Engineer: The target is a DUF3107 domain-containing protein from Schaalia, possibly just one domain of it. The binder is an antibody Fv.

Target: MNITVGLRAVPREITLDVDMTHDDLFHAVDAALQSGVSLRLSDTRGEKFLFPAQSIGYVQVAAQQKHRVGFSIQ

Starting heavy (HC) and light (LC) chains: VH: QVQLQQSGPGLVKPSQTLSLTCAISGDSVTSSKNAWNWIRQSPSRGLEWLGRIYFLGEQFNDYALSVKSRITINPDTSKNQFSLQLNSVTPEDTAVYYCARLNLLKGPGLDIWGQGTLVTVSS VL: DIQMTQSPSSLSASVGDRVTITCRASQTVFSFLAWYQQKPGKAPKLLIYAADKLESGVPSRFSGSGSGTDFTLTISSLQPEDFATYYCQQFAELPTFGQGTKVEIK

A model of the two together, with the target as the first chain:
């Protein structure tokens, strides 16, 4: 799942590919914003990211792209 | 609802490992709704947060810098518990130890506490 | 680590008095702050979470205010059962407690 994390007070974004469900991601984001725990993510290559709660401006999930190739049946 | 019951020895010799357990009833130790904390209190240092364990897709541990080299917090899912191990203790580690819950979606505050365990580090 | 400094360290007041206790953080903690009451021999009891939200079952004479670095716990009309020590705790980084404020009833 491709996501973008917007950082507070800076014009930079960080884009990640994470192996999580939408529900698990938004639960982790909500936990950070509500309780002050860090948002901790691993990308699909195993790289670790830590976002302090106060640094998070927004989190965006890229729309899942589904392509129709021709007029295939099923 | 959620209740926390502490257990473990009240006397530990210097250089040994302090080991305590907190049993949880009313929710799972691996529930993604909670973080499970250890705190201690002594007359000289007051209340001191030691660390926490929580599960958001995977297990996360946070430890206070003052004890990070000596502390471990582990879950025991079969007994629905979490533990504190503090290595290489000295008399300065003498304190009342508490376990406590943070509800991650409610907000910052430890709303449920164990009963406390006095641990004395002495020869 | 974020240092939390409470003021005063202790105070004496009469039943019915309005009591204020302050907590100052060494850097912003936004609203990631809680207040606790502790009586001798007991675990701390949560009073206020998220700086200004009253915990269920806590009397409405207790209130919290502030954000950023400066926070206040107020007891609007002090009762005899409010003799205790009060602590703040920040959650913006690795949680840390204030040193406590002892409230004594005259």
């Amino acid at each position: 799942m491709n996501i973008t994390v917007g950082l507070r007070a800076v014009p930079r974004e960080i884009t990640l590919d994470v192996d999580m469900t939408h529900d698990d991601l938004f639960h982790a984001v909500d936990a950070a914003l509500q309780s002050g725990v860090s948002l901790r993510l691993s990308d699909t290559r195993g790289e670790k990211f830590l976002f302090p709660a106060q640094s998070i401006g927004y989190v965006q999930v890229a729309a899942q792209q589904k392509h129709r190739v021709g007029f295939s049946i099923q | 609802q959620v209740q926390l019951q502490q257990s473990g020895p009240g006397l530990v010799k210097p250089s040994q490992t302090l080991s305590l357990t907190c049993a949880i009833s009313g929710d799972s130790v691996t529930s993604s709704k909670n973080a499970w904390n250890w705190i201690r209190q002594s007359p000289s240092r007051g209340l001191e947060w030691l660390g926490r364990i929580y599960f958001l897709g995977e297990q996360f541990n946070d430890y206070a810098l003052s004890v990070k080299s000596r502390i471990t917090i582990n879950p025991d899912t079969s007994k629905n518990q979490f533990s504190l191990q503090l290595n290489s203790v000295t008399p300065e580690d003498t304190a009342v130890y508490y376990c406590a819950r943070l509800n991650l979606l409610k907000g910052p505050g430890l709303d449920i506490w164990g009963q406390g365990t006095l641990v004395t580090v002495s020869s | 680590d974020i240092q939390m400094t409470q003021s005063p360290s202790s105070l004496s007041a009469s039943v019915g008095d309005r009591v204020t206790i302050t907590c100052r953080a060494s850097q912003t903690v936004f609203s990631f702050l809680a207040w606790y009451q502790q009586k001798p021999g007991k675990a701390p009891k949560l009073l206020i979470y998220a700086a200004d939200k009253l915990e269920s079952g806590v009397p409405s004479r207790f209130s919290g205010s502030g954000s950023g670095t400066d926070f206040t716990l107020t007891i609007s009309s002090l009762q005899p059962e409010d003799f205790a020590t009060y602590y703040c705790q920040q959650f913006a980084e690795l949680p840390t407690f204030g040193q406590g404020t002892k409230v004594e009833i005259k």

Where is the site?

Analyst: It covers a helix from His27 to Ser35, the following loop through Val37, strand residues including Arg40, and a patch around Arg8 and Gln54. Residues marked HC or LC are the antibody's, numbered sequentially along each chain; unmarked ones are the target's. All structures and outcomes here are computed, not measured.

Engineer: With the starting design as the parent, what does HC L104Y do?

Analyst: The model makes it far less likely to bind. HC Leu104, in CDR-H3, rests against Ala31 and Val37, and with tyrosine no reliable pose emerges. That small nonpolar patch probably cannot accommodate a long, hydroxyl-tipped ring.

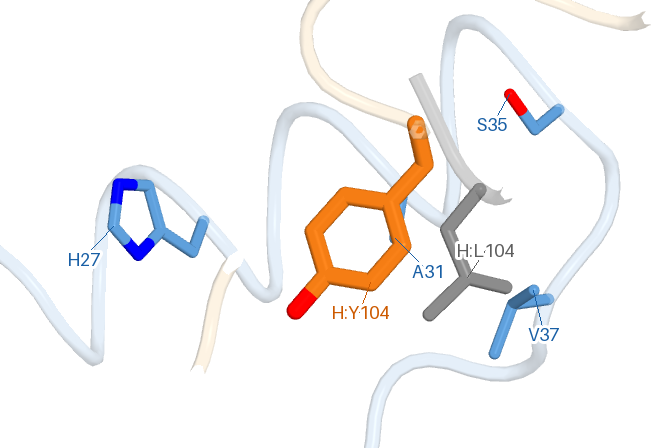
HC L104Y near Ala31 and Val37, with the old side chain gray, the new one orange and target residues blue. Dashes in these pictures mark polar contacts in a single prediction; the description keeps to bonds found in a majority of the models.

Engineer: And HC Y54I, in CDR-H2?

Analyst: The predicted chance of binding is about the same, so the parent stays. Isoleucine lies against Val37 just as tyrosine does, suggesting that this contact needs no ring.

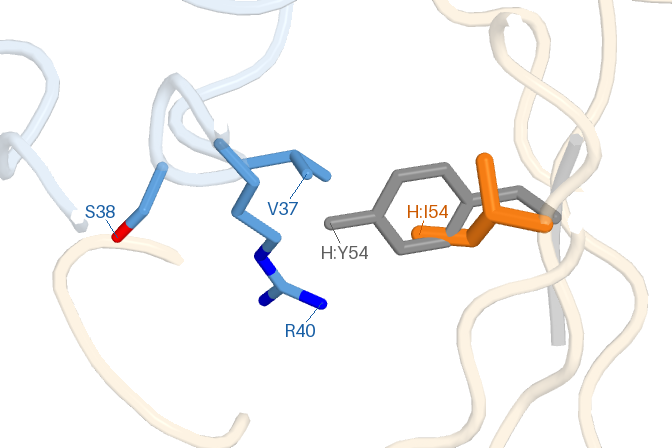
HC Y54I beside Val37, Ser38 and Arg40.

Engineer: What about HC F60Y and L104Q together with LC F32S and F91Y?

Analyst: Binding becomes much less likely, by the model, and no dependable pose remains. In the parent, HC Phe60 leans on Arg40, LC Phe32 covers Leu33, Ser35, Gly36 and Ala53, and LC Phe91 only grazes the target. Making HC Leu104 and LC Phe32 polar plausibly sacrifices nonpolar packing, but no single mutation can be blamed.

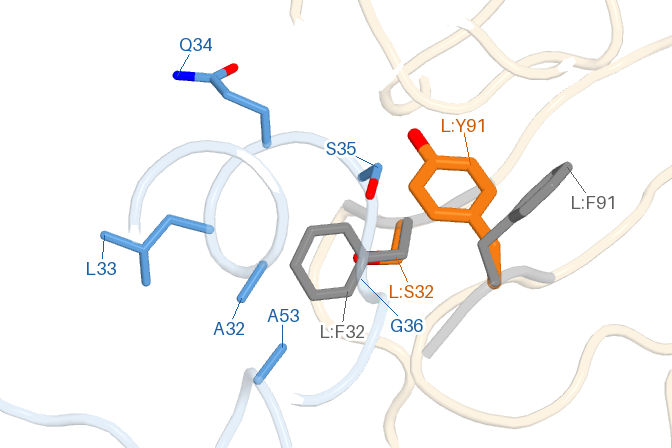
LC F32S and F91Y, laid onto the parent's pose, near target residues Ala32 to Gly36 and Ala53.

Engineer: How does HC L102F fare?

Analyst: It is predicted to be less likely to bind. Either side chain at this CDR-H3 position touches Ser35. New contacts appear elsewhere, including a hydrogen bond from HC Glu58 to Ser42, but LC Phe32 loses Leu33. The bulkier ring may disturb its neighbours' fit.

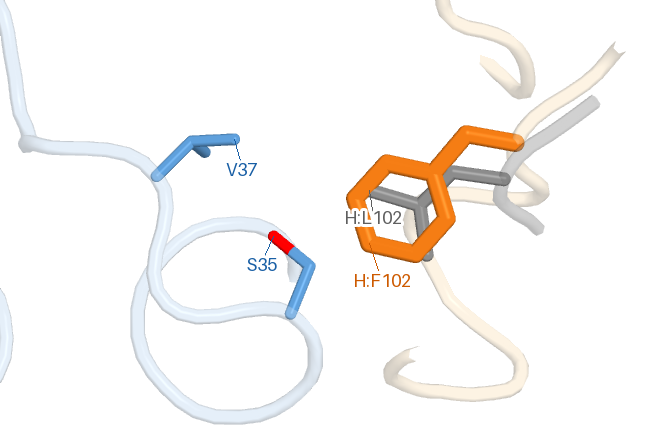
HC L102F beside Ser35 and Val37.

Engineer: What happens with LC E93D, in CDR-L3?

Analyst: The model sees essentially no difference, and the parent is kept. Glutamate only brushes Gln54, and the shorter aspartate makes no lasting contact, so little seems to be at stake.

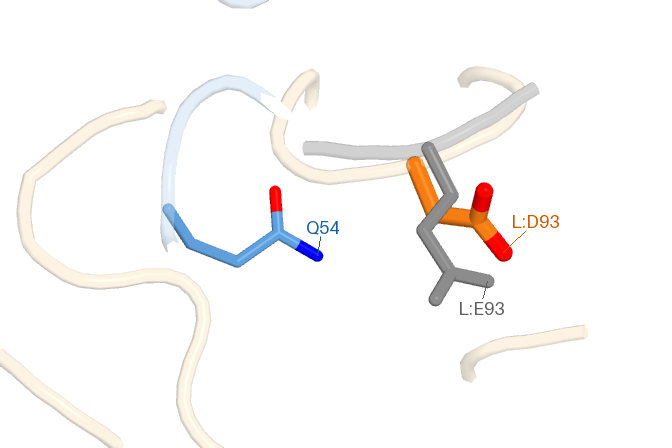
LC E93D near Gln54.

Engineer: And HC L105W, in CDR-H3?

Analyst: This design is less likely to bind, by the model. Leucine lies along the helix against His27, Asp30 and Ala31; tryptophan keeps only His27. HC Ser32 also loses its hold on His27, and new hydrogen bonds to Ser35 and Gln54 apparently do not compensate. Leucine's shape seems better matched to the helix.

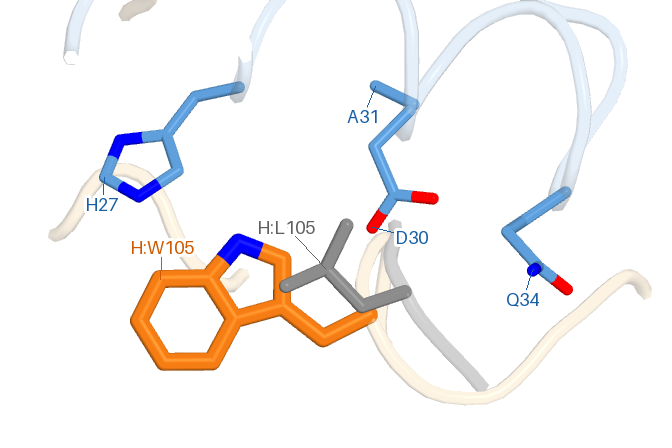
HC L105W beside His27, Asp30, Ala31 and Gln34.

Engineer: Suppose we combine HC R52K and L105D with LC F30S and F91L?

Analyst: The predicted likelihood of binding falls. HC Asp105 trades leucine's helix packing for a hydrogen bond to His27, which HC Ser32 again releases. LC Ser30 gives up phenylalanine's packing against Arg8 and Gln54, while HC Lys52 and LC Leu91 remain marginal. Lost packing could explain it, though the mutations cannot be separated.

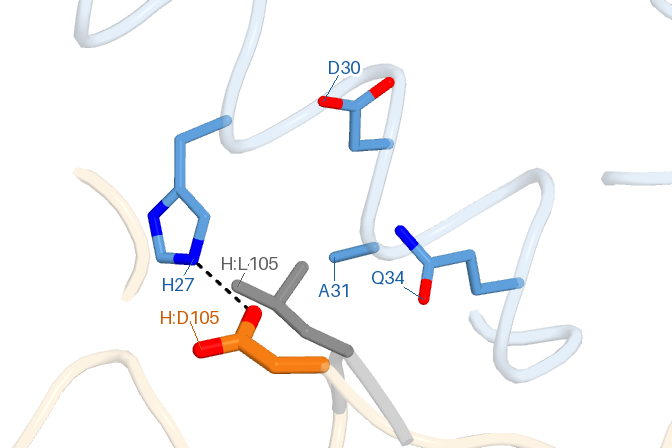
HC L105D beside His27, Asp30, Ala31 and Gln34.

Engineer: What of HC Y54S, L56F and L105G with LC F32L?

Analyst: By the model, this combination is far less likely to bind. It has no trustworthy pose. It shrinks side chains that meet Val37, the helix and the surface around Leu33, and enlarges HC Leu56 at the helix's edge. Any of these could contribute.

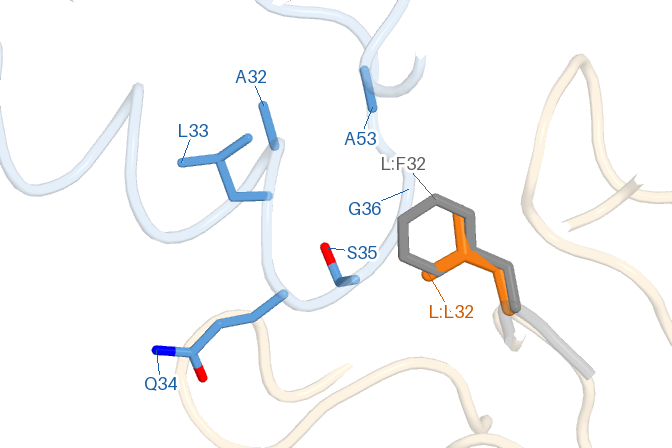
LC F32L near target residues Ala32 to Gly36 and Ala53.

Engineer: And LC F32Y alone, in CDR-L1?

Analyst: The model rates it more likely to bind, and it becomes the parent. The ring still covers Leu33, Ser35, Gly36 and Ala53, and its new hydroxyl hydrogen-bonds to the backbone of Leu33. Adding a polar anchor without surrendering packing is the likely benefit. HC Pro108 also settles against Ser35.

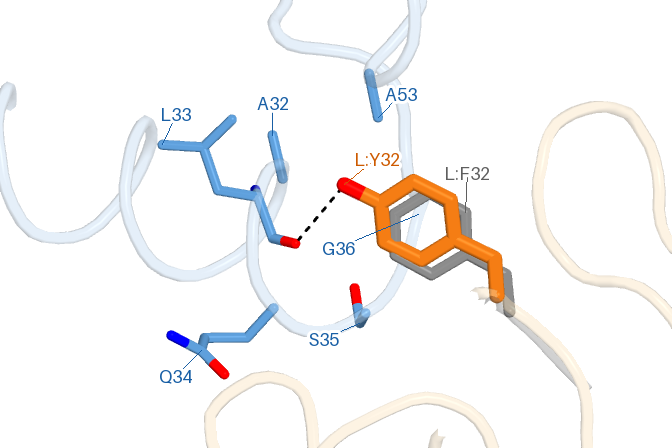
LC F32Y near target residues Ala32 to Gly36 and Ala53.

Engineer: What does HC Y54D do to that parent?

Analyst: Its modelled chance of binding hardly moves, so it is not kept. Aspartate exchanges the Val37 contact for a salt bridge to Arg40, but framework residue HC Asp62 loses its own bridge to that arginine. One pairing seems simply to replace another.

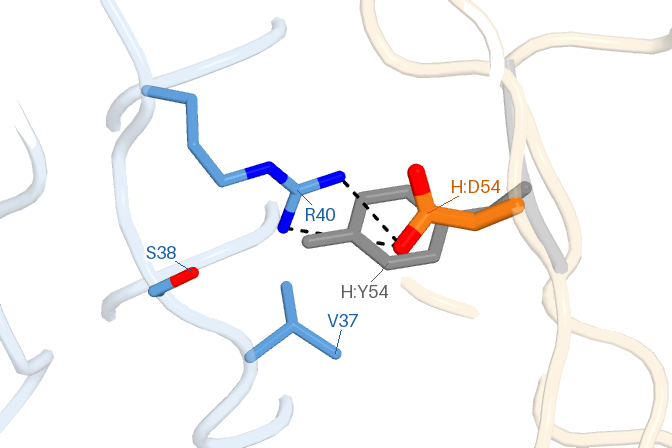
HC Y54D beside Val37, Ser38 and Arg40.

Engineer: How about HC S32N, N103E and P108A with LC F91L?

Analyst: Together they make binding more likely, by the model, and all are carried forward. HC Asn32, in CDR-H1, keeps serine's backbone hydrogen bond to His27 and touches that residue. HC Ala108 makes a backbone-to-backbone hydrogen bond with Gln34, where proline lay against Ser35. HC Glu103 has no persistent contact, and LC Leu91 remains peripheral. Unlike proline, alanine has a backbone NH to donate, which may help, but the credit belongs to the group.

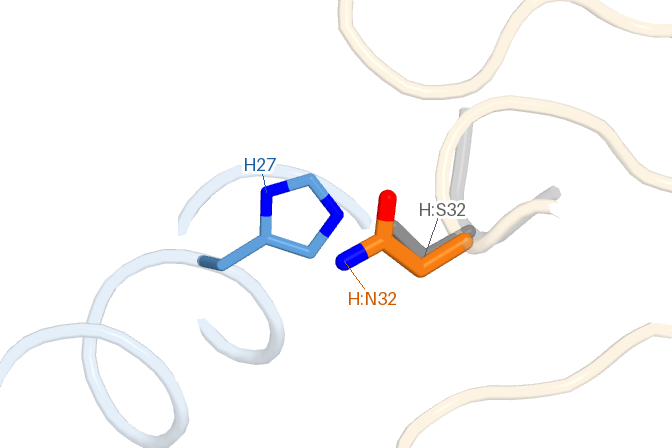
HC S32N beside His27.

Engineer: Then HC F60M and G107P with LC Y32W and L91I?

Analyst: The predicted chance of binding drops sharply, and the model cannot settle on a pose. Tryptophan lacks the hydroxyl that LC Tyr32 offers Leu33, methionine replaces the ring against Arg40, and proline restricts CDR-H3 near Gln34 and Ser35. LC position 91 has only slight contact to lose. The cause remains unresolved.

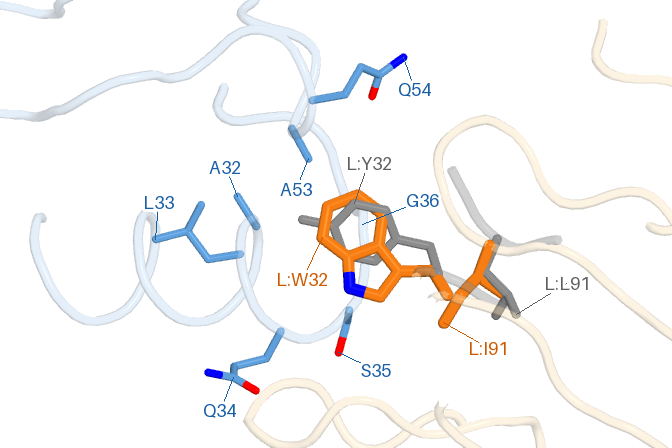
LC Y32W and L91I near target residues Ala32 to Gly36, Ala53 and Gln54.

Engineer: What about LC Y32S?

Analyst: Serine leaves the design far less likely to bind, in the prediction. The Leu33 hydrogen bond and the ring's broad packing give way to a glancing touch on Gln34, despite new hydrogen bonds elsewhere. A hydroxyl evidently does little here without the ring's reach.

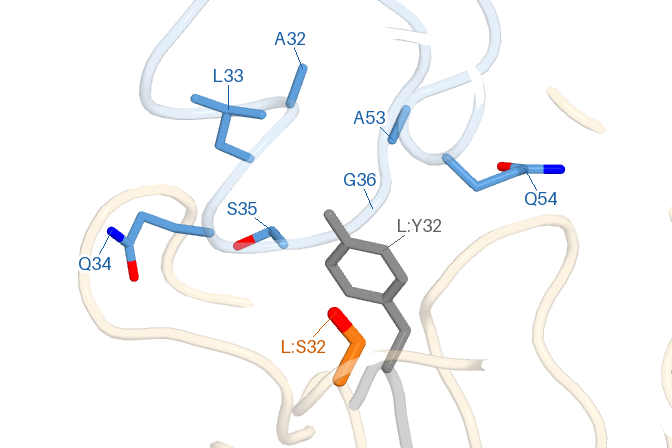
LC Y32S near target residues Ala32 to Gly36, Ala53 and Gln54.

Engineer: And HC Y54E?

Analyst: It comes out much less likely to bind, by the model. Glutamate swaps the Val37 contact for a salt bridge to Arg40, and HC Leu56 loses Ala28. Aspartate made a similar bridge without penalty in an earlier parent, so the contacts do not really explain this large drop.

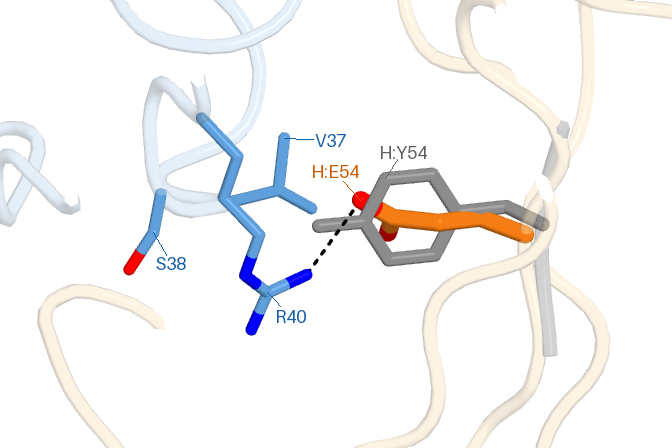
HC Y54E beside Val37, Ser38 and Arg40.

Engineer: What does LC F30D do, in CDR-L1?

Analyst: Binding is more likely, by the model, making this the parent. Phenylalanine merely lies against Arg8 and Gln54, whereas aspartate forms a salt bridge with Arg8 and hydrogen-bonds to Gln54 while still touching it. LC Thr28 and LC Tyr32 also engage Gln54, and LC Glu93 bonds to Ser38. A carboxylate appears to suit this charged, polar patch.

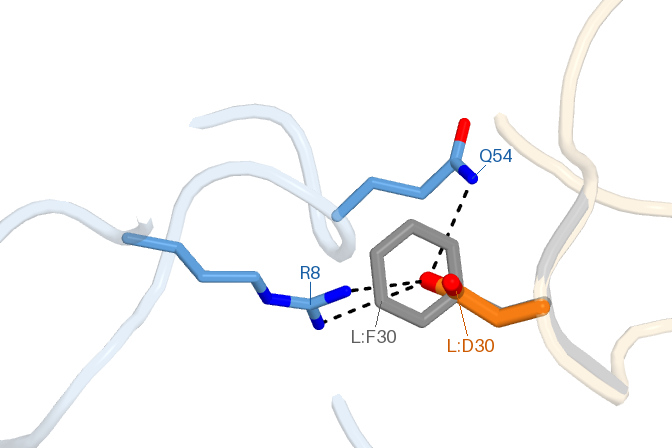
LC F30D beside Arg8 and Gln54.

Engineer: And LC Y32F?

Analyst: The model finds it far less likely to bind. Without the hydroxyl that bonds to Leu33, no convincing pose is found. This supports that bond's importance, although the starting design held a pose with phenylalanine, so the effect probably depends on the other mutations.

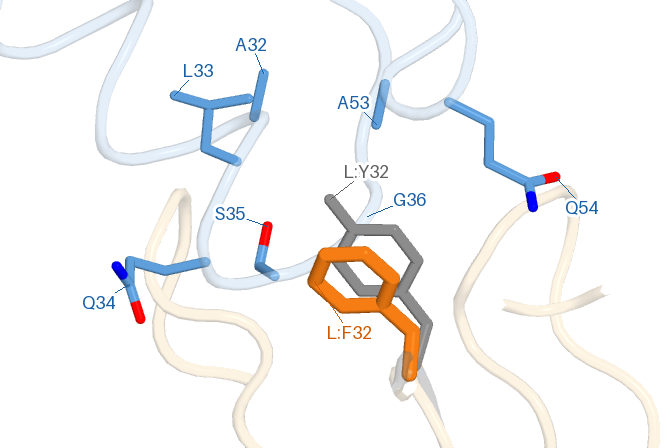
LC Y32F, laid onto the parent's pose, near target residues Ala32 to Gly36, Ala53 and Gln54.

Engineer: Which design is best overall?

Analyst: The one carrying HC S32N, N103E and P108A with LC F30D, F32Y and F91L. It has a confidently predicted interface and, by the model, is far more likely to bind than the start.

Its sequences: VH: QVQLQQSGPGLVKPSQTLSLTCAISGDSVTSNKNAWNWIRQSPSRGLEWLGRIYFLGEQFNDYALSVKSRITINPDTSKNQFSLQLNSVTPEDTAVYYCARLELLKGAGLDIWGQGTLVTVSS VL: DIQMTQSPSSLSASVGDRVTITCRASQTVDSYLAWYQQKPGKAPKLLIYAADKLESGVPSRFSGSGSGTDFTLTISSLQPEDFATYYCQQLAELPTFGQGTKVEIK

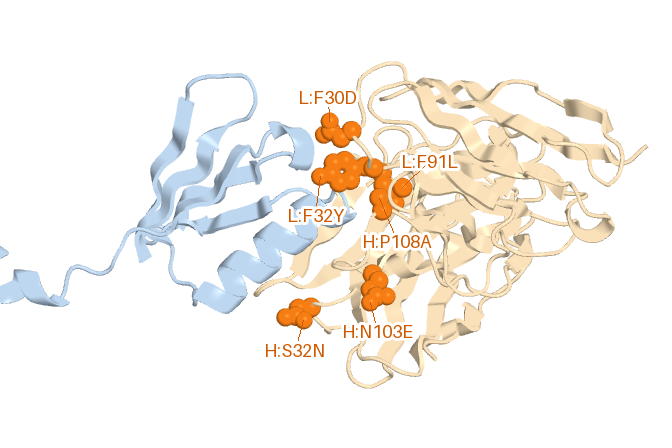
The whole final complex, with the target pale blue, the binder pale orange and side chains that differ from the start as orange spheres.

Engineer: So what does this target want from a binder?

Analyst: The predictions favor tyrosine at LC 32, covering Leu33 to Gly36 and bonding to the Leu33 backbone, and aspartate at LC 30, facing Arg8 and Gln54. They favor leucines at HC 102, 104 and 105 along the helix and Val37. Further support comes from HC Asn32 at His27, HC Ala108 at Gln34, HC Phe60 and Asp62 at Arg40, HC Glu58 at Lys48, and LC Glu93 at Gly36 and Ser38, though their individual worth is not isolated. HC 54 tolerates isoleucine or aspartate in the parents tried. The predictions disfavor glutamate there, aromatic replacements for the CDR-H3 leucines, and removing either the ring or the hydroxyl of LC Tyr32.